# Designing a minibinder against a NAC domain-containing protein

The starting design is a helical minibinder of 64 residues, and its target is a NAC domain-containing protein from the Brassicaceae.

Target sequence: MMKSRRDQSIEDAIVANYLKMMIDNVIVWPRHFLRSQDVYCKNPWTLFVTRDPMVLQAGGYFFVNRSVNSGKTDGCEYGCWRIIGRDKVIKSVTTGKILGLKKVYKFCKTEEPRSFIKFVEMEKRRARDKRIWAMEEYRFASAWKQDYVICKIRLLDPQPFEYMLSHHIRGYYK

Starting binder sequence: MTADEIEDELMELFIEIVDSGRSNKDKIRRARELMKQAGYPDVDFFPLMLRFLQRHAREREEES

In silico complex, binder last:
């Protein structure tokens, strides 16, 4: 079931605000936040202990210090995260106040298998599996001294991915 | 306080917290106190706020 545009806008506002609360140390670590010090340099499937499609589609939230991760891709053996579109400004629904910024990434796999058998298995999987690893990164609008972010990482079917992207780029649900 | 009164105040607090654009320490503390009275652990603050505000917004849209 796809979320409405308003449901997504509310989640964006809550996550942007929650980032402030965690940095200000006024709230405990949420039950649904997964622990990871680095999400950018790891293959996304390694961040989850289960392969349950429902769990992977719901995804996980990660509280991450970007300065430690520095954005290097050397640790991403099987691909890299590519930014899609522009930053979206997250605003309060009632006041229009800026709450934060959101970036969207897609994980793009490297296609260099190490053996012929791995190559054939990978091509068969790719032909059947069109799911996309997506990341929504939430940060402060004025983040030059603050490097903490919240990352939501999910494995999405193409339709939910297109919906997420349209909300991000156009602010429309189609 | 009754359970209904607790949930009504929690809803109002969550709206104010998400709309402020800053950490409202007093409102967050009050919300955590009400959650404790209602039997919600602190670690459920995020998912509870998400559920309450999304439900509220859906109900408003259906009424219009």
């Amino acid at each position: 079931m796809m979320k409405s545009r308003r449901d997504q806008s509310i989640e964006d506002a809550i996550v942007a605000n929650y980032l402030k609360m965690m940095i200000d140390n006024v709230i405990v670590w949420p039950r649904h936040f997964l622990r990871s010090q680095d999400v950018y340099c790891k293959n996304p499937w390694t961040l989850f202990v289960t392969r349950d499609p429902m769990v992977l589609q719901a995804g996980g939230y990660f509280f991450v210090n970007r300065s430690v991760n520095s954005g290097k891709t050397d640790g991403c053996e099987y691909g890299c995260w590519r930014i899609i579109g522009r930053d979206k400004v997250i605003k309060s629904v009632t006041t229009g106040k800026i709450l934060g910024l959101k970036k969207v990434y897609k994980f793009c796999k490297t296609e260099e298998p190490r053996s012929f058998i791995k190559f054939v298995e990978m091509e068969k999987r790719r032909a059947r599996d069109k799911r996309i690893w997506a990341m929504e990164e939430y940060r402060f609008a004025s983040a030059w001294k603050q490097d903490y972010v919240i990352c939501k990482i999910r494995l999405l079917d193409p339709q939910p991915f297109e919906y997420m992207l349209s909300h991000h780029i156009r602010g429309y649900y189609k | 306080m009754t359970a209904d009164e607790i949930e009504d105040e929690l809803m109002e607090l969550f709206i104010e917290i998400v709309d402020s654009g800053r950490s409202n320490k007093d409102k967050i503390r009050r919300a955590r106190e009400l959650m404790k009275q209602a039997g919600y652990p602190d670690v459920d603050f995020f998912p509870l706020m998400l559920r309450f505000l999304q439900r509220h917004a859906r109900e408003r849209e259906e009424e219009s």

The binder's third helix lies along the target helix bearing Arg6, Asp7, Ile14 and Tyr18 and reaches the target loop around Arg31. Its first helix ends beside target Ser92 and Thr94, while its second meets target Met21, Val26 and Ile27.

All structures and binding effects here are model predictions, and experiments might show something different. Each trial changes binder residues in the best design so far and is compared with that design.

## Trial 1

Glu61→His is expected to hurt greatly. Glu61, late in the third helix, forms a salt bridge with target Arg6, and the variant cannot be placed reliably on the target. Histidine lacks the negative charge, which suggests that this pairing helps anchor the helix. Glu61 stays.

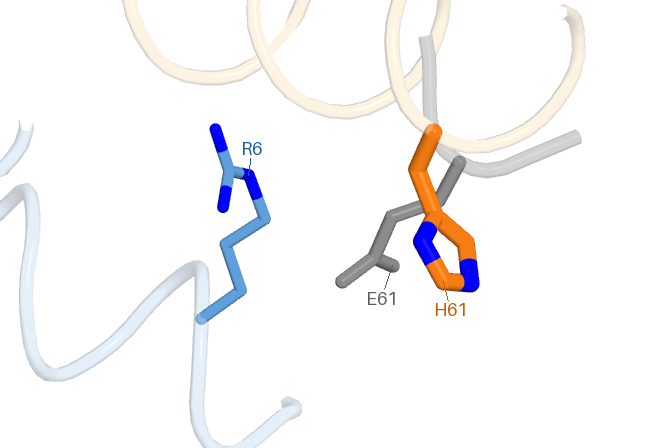
Glu61→His beside target Arg6, with the old side chain gray, the new one orange and target residues blue. Here and below, any dashes link polar atoms that lie close in one sampled model; the discussion ignores those that don't recur across predictions.

## Trial 2

Together, Asp19→Ala, Val43→Gln and Arg60→Gln are expected to make little difference. Ending the first helix, Ala19 trades aspartate's hydrogen bonds to target Ser92 and Thr94 for a backbone bond to Thr95. Gln43 preserves valine's contact and backbone hydrogen bond with target Arg31, plausibly because many side chains allow such a bond. Position 60, previously without a steady partner, just grazes target Arg6. None is adopted.

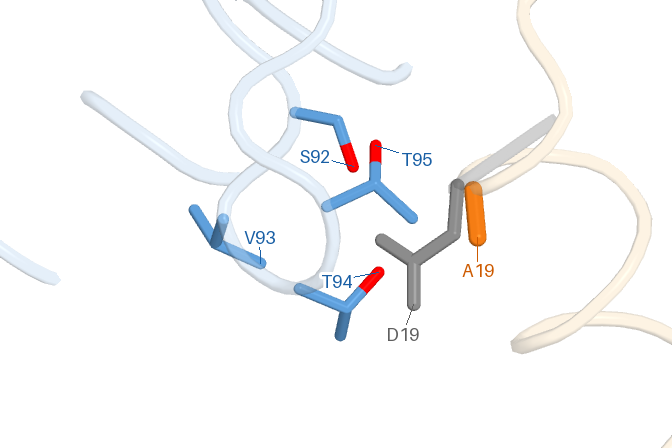
Asp19→Ala beside target Ser92, Val93, Thr94 and Thr95.

## Trial 3

The combination Val43→Leu, Phe45→Asn and Glu61→Asp is expected to hurt severely, and its binding position is uncertain. Asparagine replaces a ring resting against target Tyr18, Met21 and Ile27 with a small polar group. Aspartate shortens the reach toward target Arg6, and leucine adds bulk by Arg31. Any could contribute, and all are dropped.

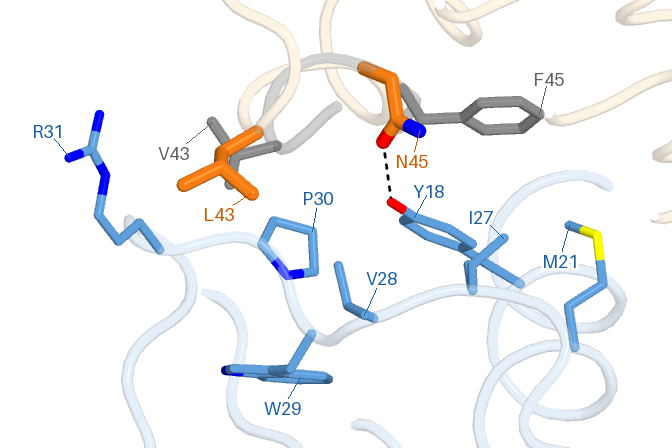
Val43→Leu and Phe45→Asn near target Tyr18, Met21, Ile27 and Arg31.

## Trial 4

Phe45→Tyr, Gln54→His and Arg58→Ala are expected to hurt badly as a group. No dependable complex emerges, and the set is discarded. Tyrosine brings a hydroxyl to a largely nonpolar patch. Histidine may not reproduce glutamine's hydrogen bond to the backbone of target Asp7, and alanine cannot form arginine's salt bridge with that residue.

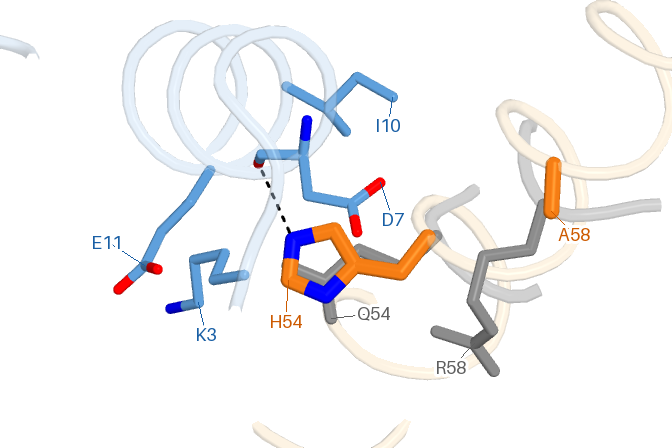
Gln54→His and Arg58→Ala near target Asp7, Ile10 and Glu11.

## Trial 5

Leu53→Met is expected to hurt sharply. Leu53, midway along the third helix, leans against target Ile14. Methionine is also hydrophobic, but its longer, more flexible chain may fit less well. With the variant's placement unresolved, that remains an inference. Leucine is retained.

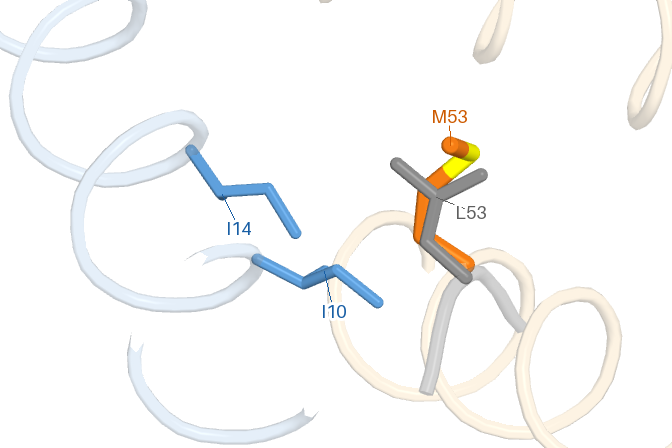
Leu53→Met beside target Ile10 and Ile14.

## Trial 6

Gly21→Val is expected to hurt considerably, leaving no trustworthy binding arrangement. Gly21 sits in the loop after the first helix, lightly brushing target Asn17, Lys20, Lys97 and Leu99. Valine may crowd this space or resist a turn that glycine makes easily. Glycine remains.

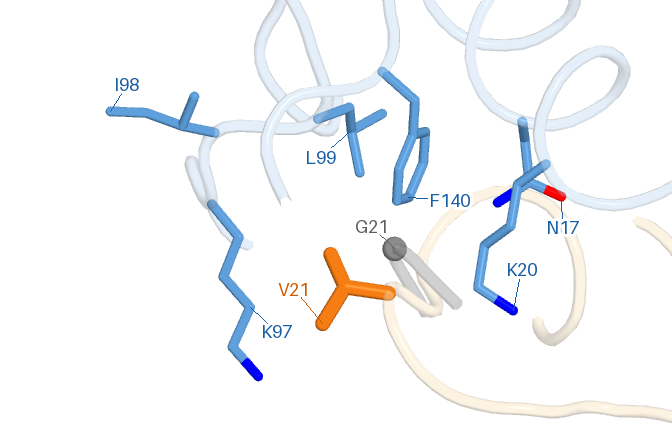
Gly21→Val among target Asn17, Lys20, Lys97 and Leu99.

## Trial 7

Lys25→Leu is expected to hurt. Both side chains touch target Val26 from the second helix, but contacts disappear elsewhere. Binder Arg32 loses its hydrogen bond to the Val26 backbone and its contact with target Ile27, while binder Phe45 leaves target Met21. The seemingly suitable hydrophobic replacement may shift the binder, and it is not kept.

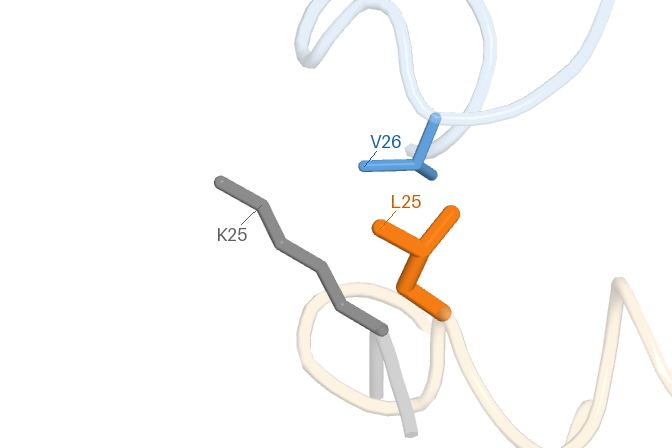
Lys25→Leu beside target Val26.

## Trial 8

Arg32→Tyr, Val43→Leu and Phe46→Tyr are jointly expected to hurt a great deal. Phe46 nestles among target Ile14, Val15, Tyr18, Pro30, Phe33 and Tyr61, where an added hydroxyl may be hard to accommodate. Tyr32 also removes the arginine that bonds to the backbone of target Val26. The complex is too uncertain to separate these effects from that of Leu43, and none is retained.

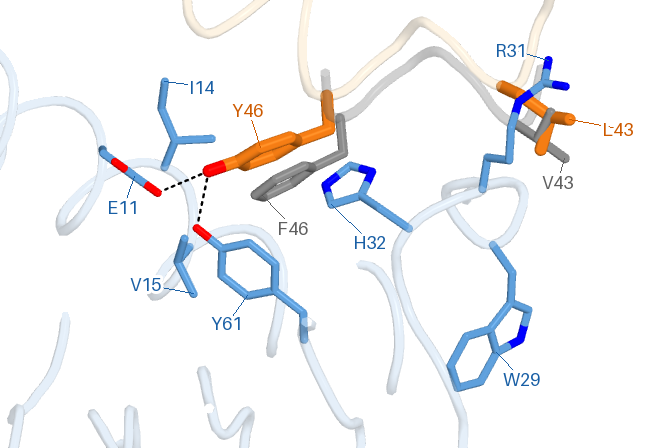
Phe46→Tyr and Val43→Leu near target Ile14, Val15, Arg31 and Tyr61.

## Trial 9

With Asp19→Asn, Ser23→Ile and Ala57→Val, the changes are expected to hurt heavily, and the binder finds no clear seat. Isoleucine cannot supply the loop serine's hydrogen bond to target Asp24, and valine may crowd target Arg6. Asparagine removes a charge near target Ser92 and Thr94, though trial 2 tolerated that loss. All are set aside.

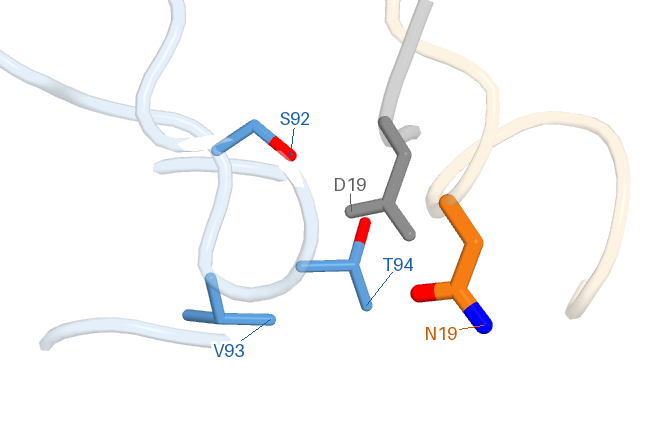
Asp19→Asn beside target Ser92, Val93 and Thr94.

## Trial 10

Arg32→Glu, Phe45→Asp and Arg58→Met are expected to hurt substantially. The set reverses a charge near target Val26, puts an acid against target Tyr18, Met21 and Ile27, and removes the partner charge for target Asp7. Each is a plausible liability, but the variant lacks a reliable placement and is dropped.

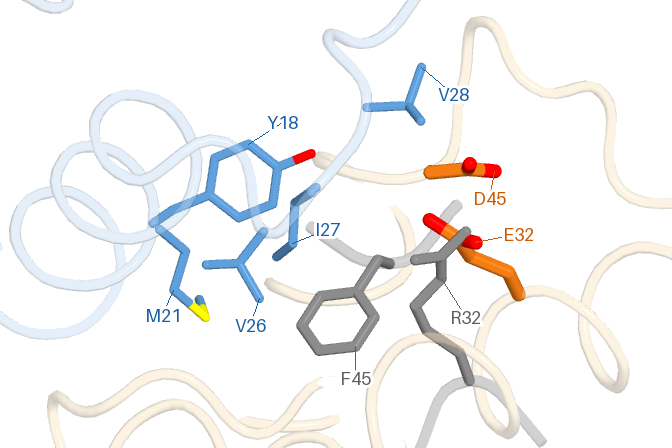
Phe45→Asp and Arg32→Glu near target Tyr18, Met21, Val26 and Ile27.

## Trial 11

Arg58→Gln alone is expected to hurt greatly, with the binding position again in doubt. Glutamine is polar, but shorter and neutral, so it cannot form the salt bridge to target Asp7. This points to that bridge as an anchor, whose loss may also have contributed in trials 4 and 10. Arg58 stays.

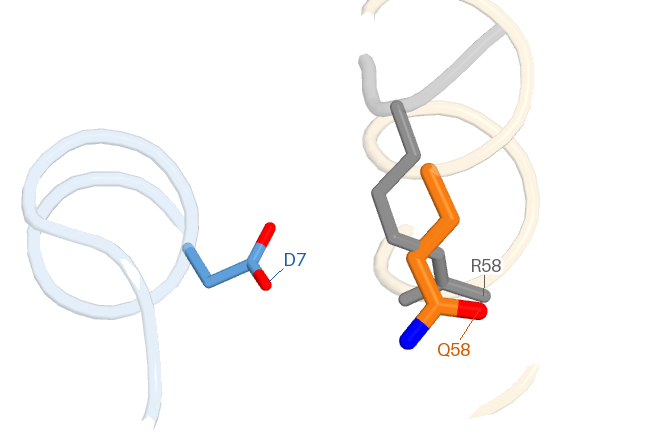
Arg58→Gln beside target Asp7.

## Trial 12

Val18→His, Asp19→Pro and Phe46→Asp are expected to hurt severely in combination. Histidine adds polar bulk where valine meets target Ala13 and Ile14, proline may distort the first helix, and aspartate brings charge to Phe46's hydrophobic pocket. No convincing complex is predicted, so none carries forward.

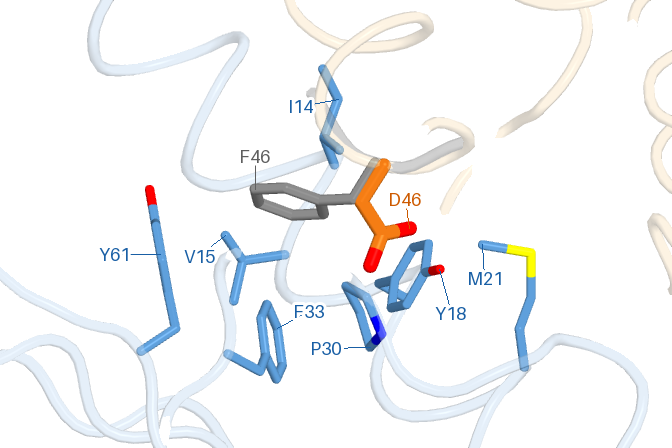
Phe46→Asp, laid onto the earlier design's pose, near target Ile14, Tyr18, Pro30 and Phe33.

## Trial 13

Ser20→Gly, Asp44→Leu and Phe46→Asp are expected to hurt badly, leaving the interface undefined. Besides charging the same pocket, they remove Asp44's salt bridge with target Arg31. Ser20 only skims target Asn17 and Lys97, but glycine could loosen the first helix. The best design so far stands.

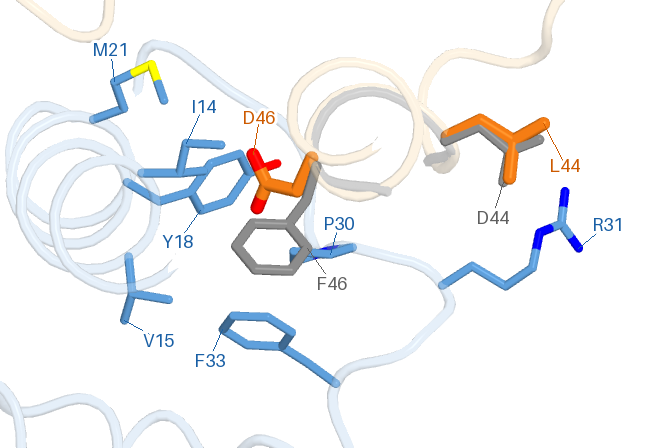
Phe46→Asp and Asp44→Leu, laid onto the earlier design's pose, near target Tyr18, Arg31 and Phe33.

## Trial 14

Val43→Leu, Phe46→Val and Gln54→Lys are expected to hurt sharply. Valine is nonpolar but probably too small to span the pocket from target Ile14 to Phe33. Lysine alters the bonding group by target Asp7, and leucine enlarges the side chain by Arg31. The variant's placement is unreliable, the cause unresolved, and the set discarded.

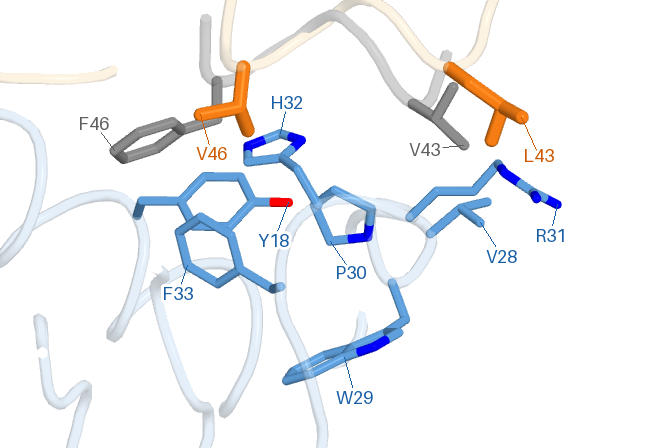
Phe46→Val and Val43→Leu near target Tyr18, Pro30, Arg31 and Phe33.

## Trial 15

Asp19→Ala, Pro47→Glu and Leu53→Val are expected to help. Ala19 again exchanges side-chain hydrogen bonds for a backbone bond to target Thr95. Glu47 gives up proline's contact with target His32 and finds no steady partner. Val53 touches target Ile10 as well as Ile14, suggesting that a compact side chain suits this spot.

Elsewhere, binder Gly21 gains a backbone hydrogen bond to target Asn17, and binder Met49 reaches target Tyr18. Binder Val18 loses target Ala13, and binder Arg32 loses target Val26 and Ile27. No single change can take the credit, and all three enter the best design so far.

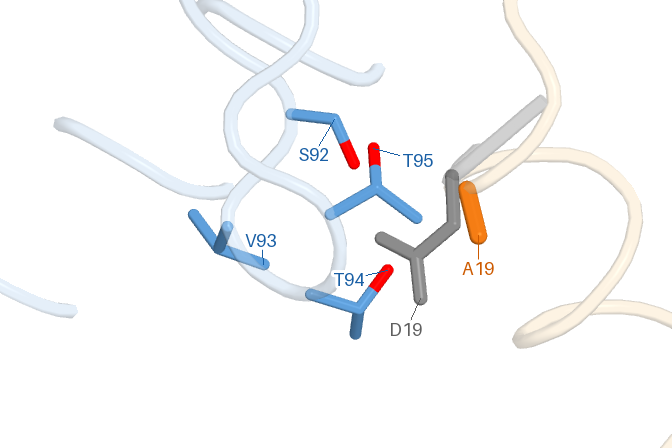
Asp19→Ala beside target Ser92, Val93, Thr94 and Thr95.

## Trial 16

Val43→Ile, Phe46→Val and Arg58→Lys are expected to hurt greatly, and no binding arrangement is well supported. Each preserves broad chemical character, yet valine may underfill the pocket by target Tyr18, lysine offers target Asp7 a different geometry, and isoleucine adds bulk by Arg31. None is kept.

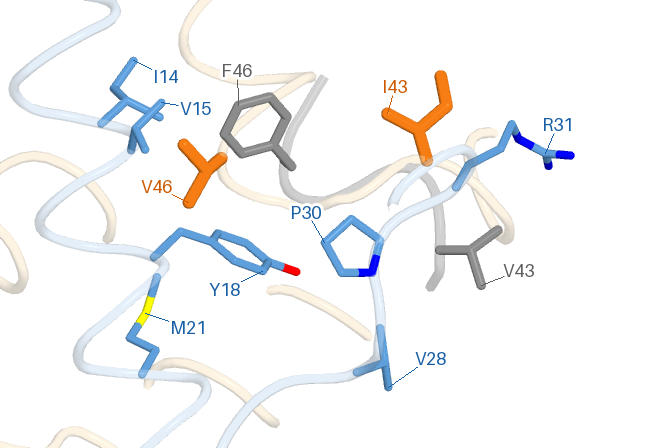
Phe46→Val and Val43→Ile, laid onto the earlier design's pose, near target Ile14, Tyr18 and Arg31.

## Trial 17

Arg22→Ser is expected to help. Both residues only graze target Asn17 from the binder's first loop, so direct contacts do not explain the gain. In the starting design Arg22 lay near the like-charged target Lys97, and removing its charge may ease repulsion, although that approach was no longer evident before this change. Ser22 is adopted.

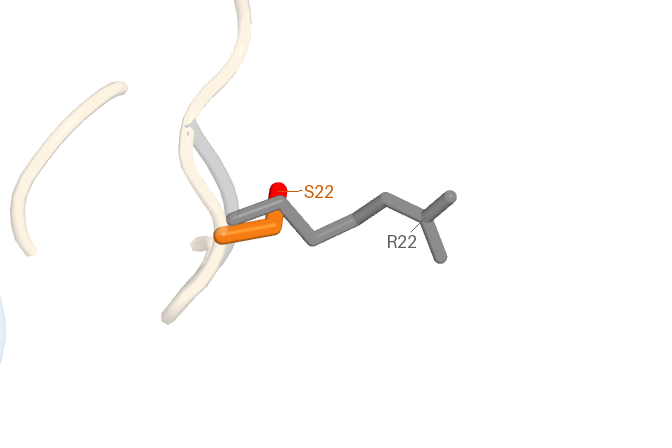
Arg22→Ser, with no target residue close enough to be drawn.

## What the target wants

The best design overall carries Asp19→Ala, Arg22→Ser, Pro47→Glu and Leu53→Val. Its interface is confidently modelled, and it is predicted to bind far better than the starting design.

Final binder sequence: MTADEIEDELMELFIEIVASGSSNKDKIRRARELMKQAGYPDVDFFELMLRFVQRHAREREEES

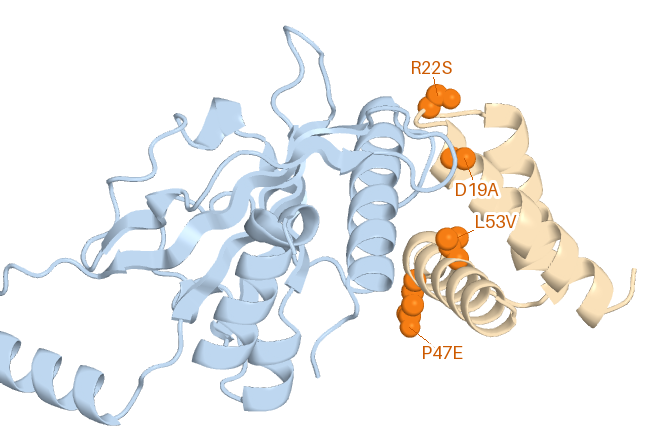
The final complex, with the target pale blue, the binder pale orange and side chains that differ from the start as orange spheres.

The predictions favor a third helix with a hydrophobic center and charged ends. Binder Phe45 and Phe46 meet the surface around target Tyr18, while Met49, Leu50 and Val53 cover target Ile14. Every variant replacing either phenylalanine fares poorly, though always alongside other changes. Binder Glu61 and Arg58 pair with target Arg6 and Asp7, and single changes support keeping both. Binder Asp44 and the Val43 backbone engage target Arg31, and binder Gln54 bonds to the Asp7 backbone.

Around the binder's first loop, the predictions favor small residues. Ala19, Ser20 and Gly21 make backbone hydrogen bonds to target Ser92, Thr95, Lys97 and Asn17, and binder Ser23 bonds to target Asp24. The clearest things to avoid in the binder are neutralizing position 58 or 61, crowding position 21, restoring arginine at 22, and placing leucine at 25 or methionine at 53.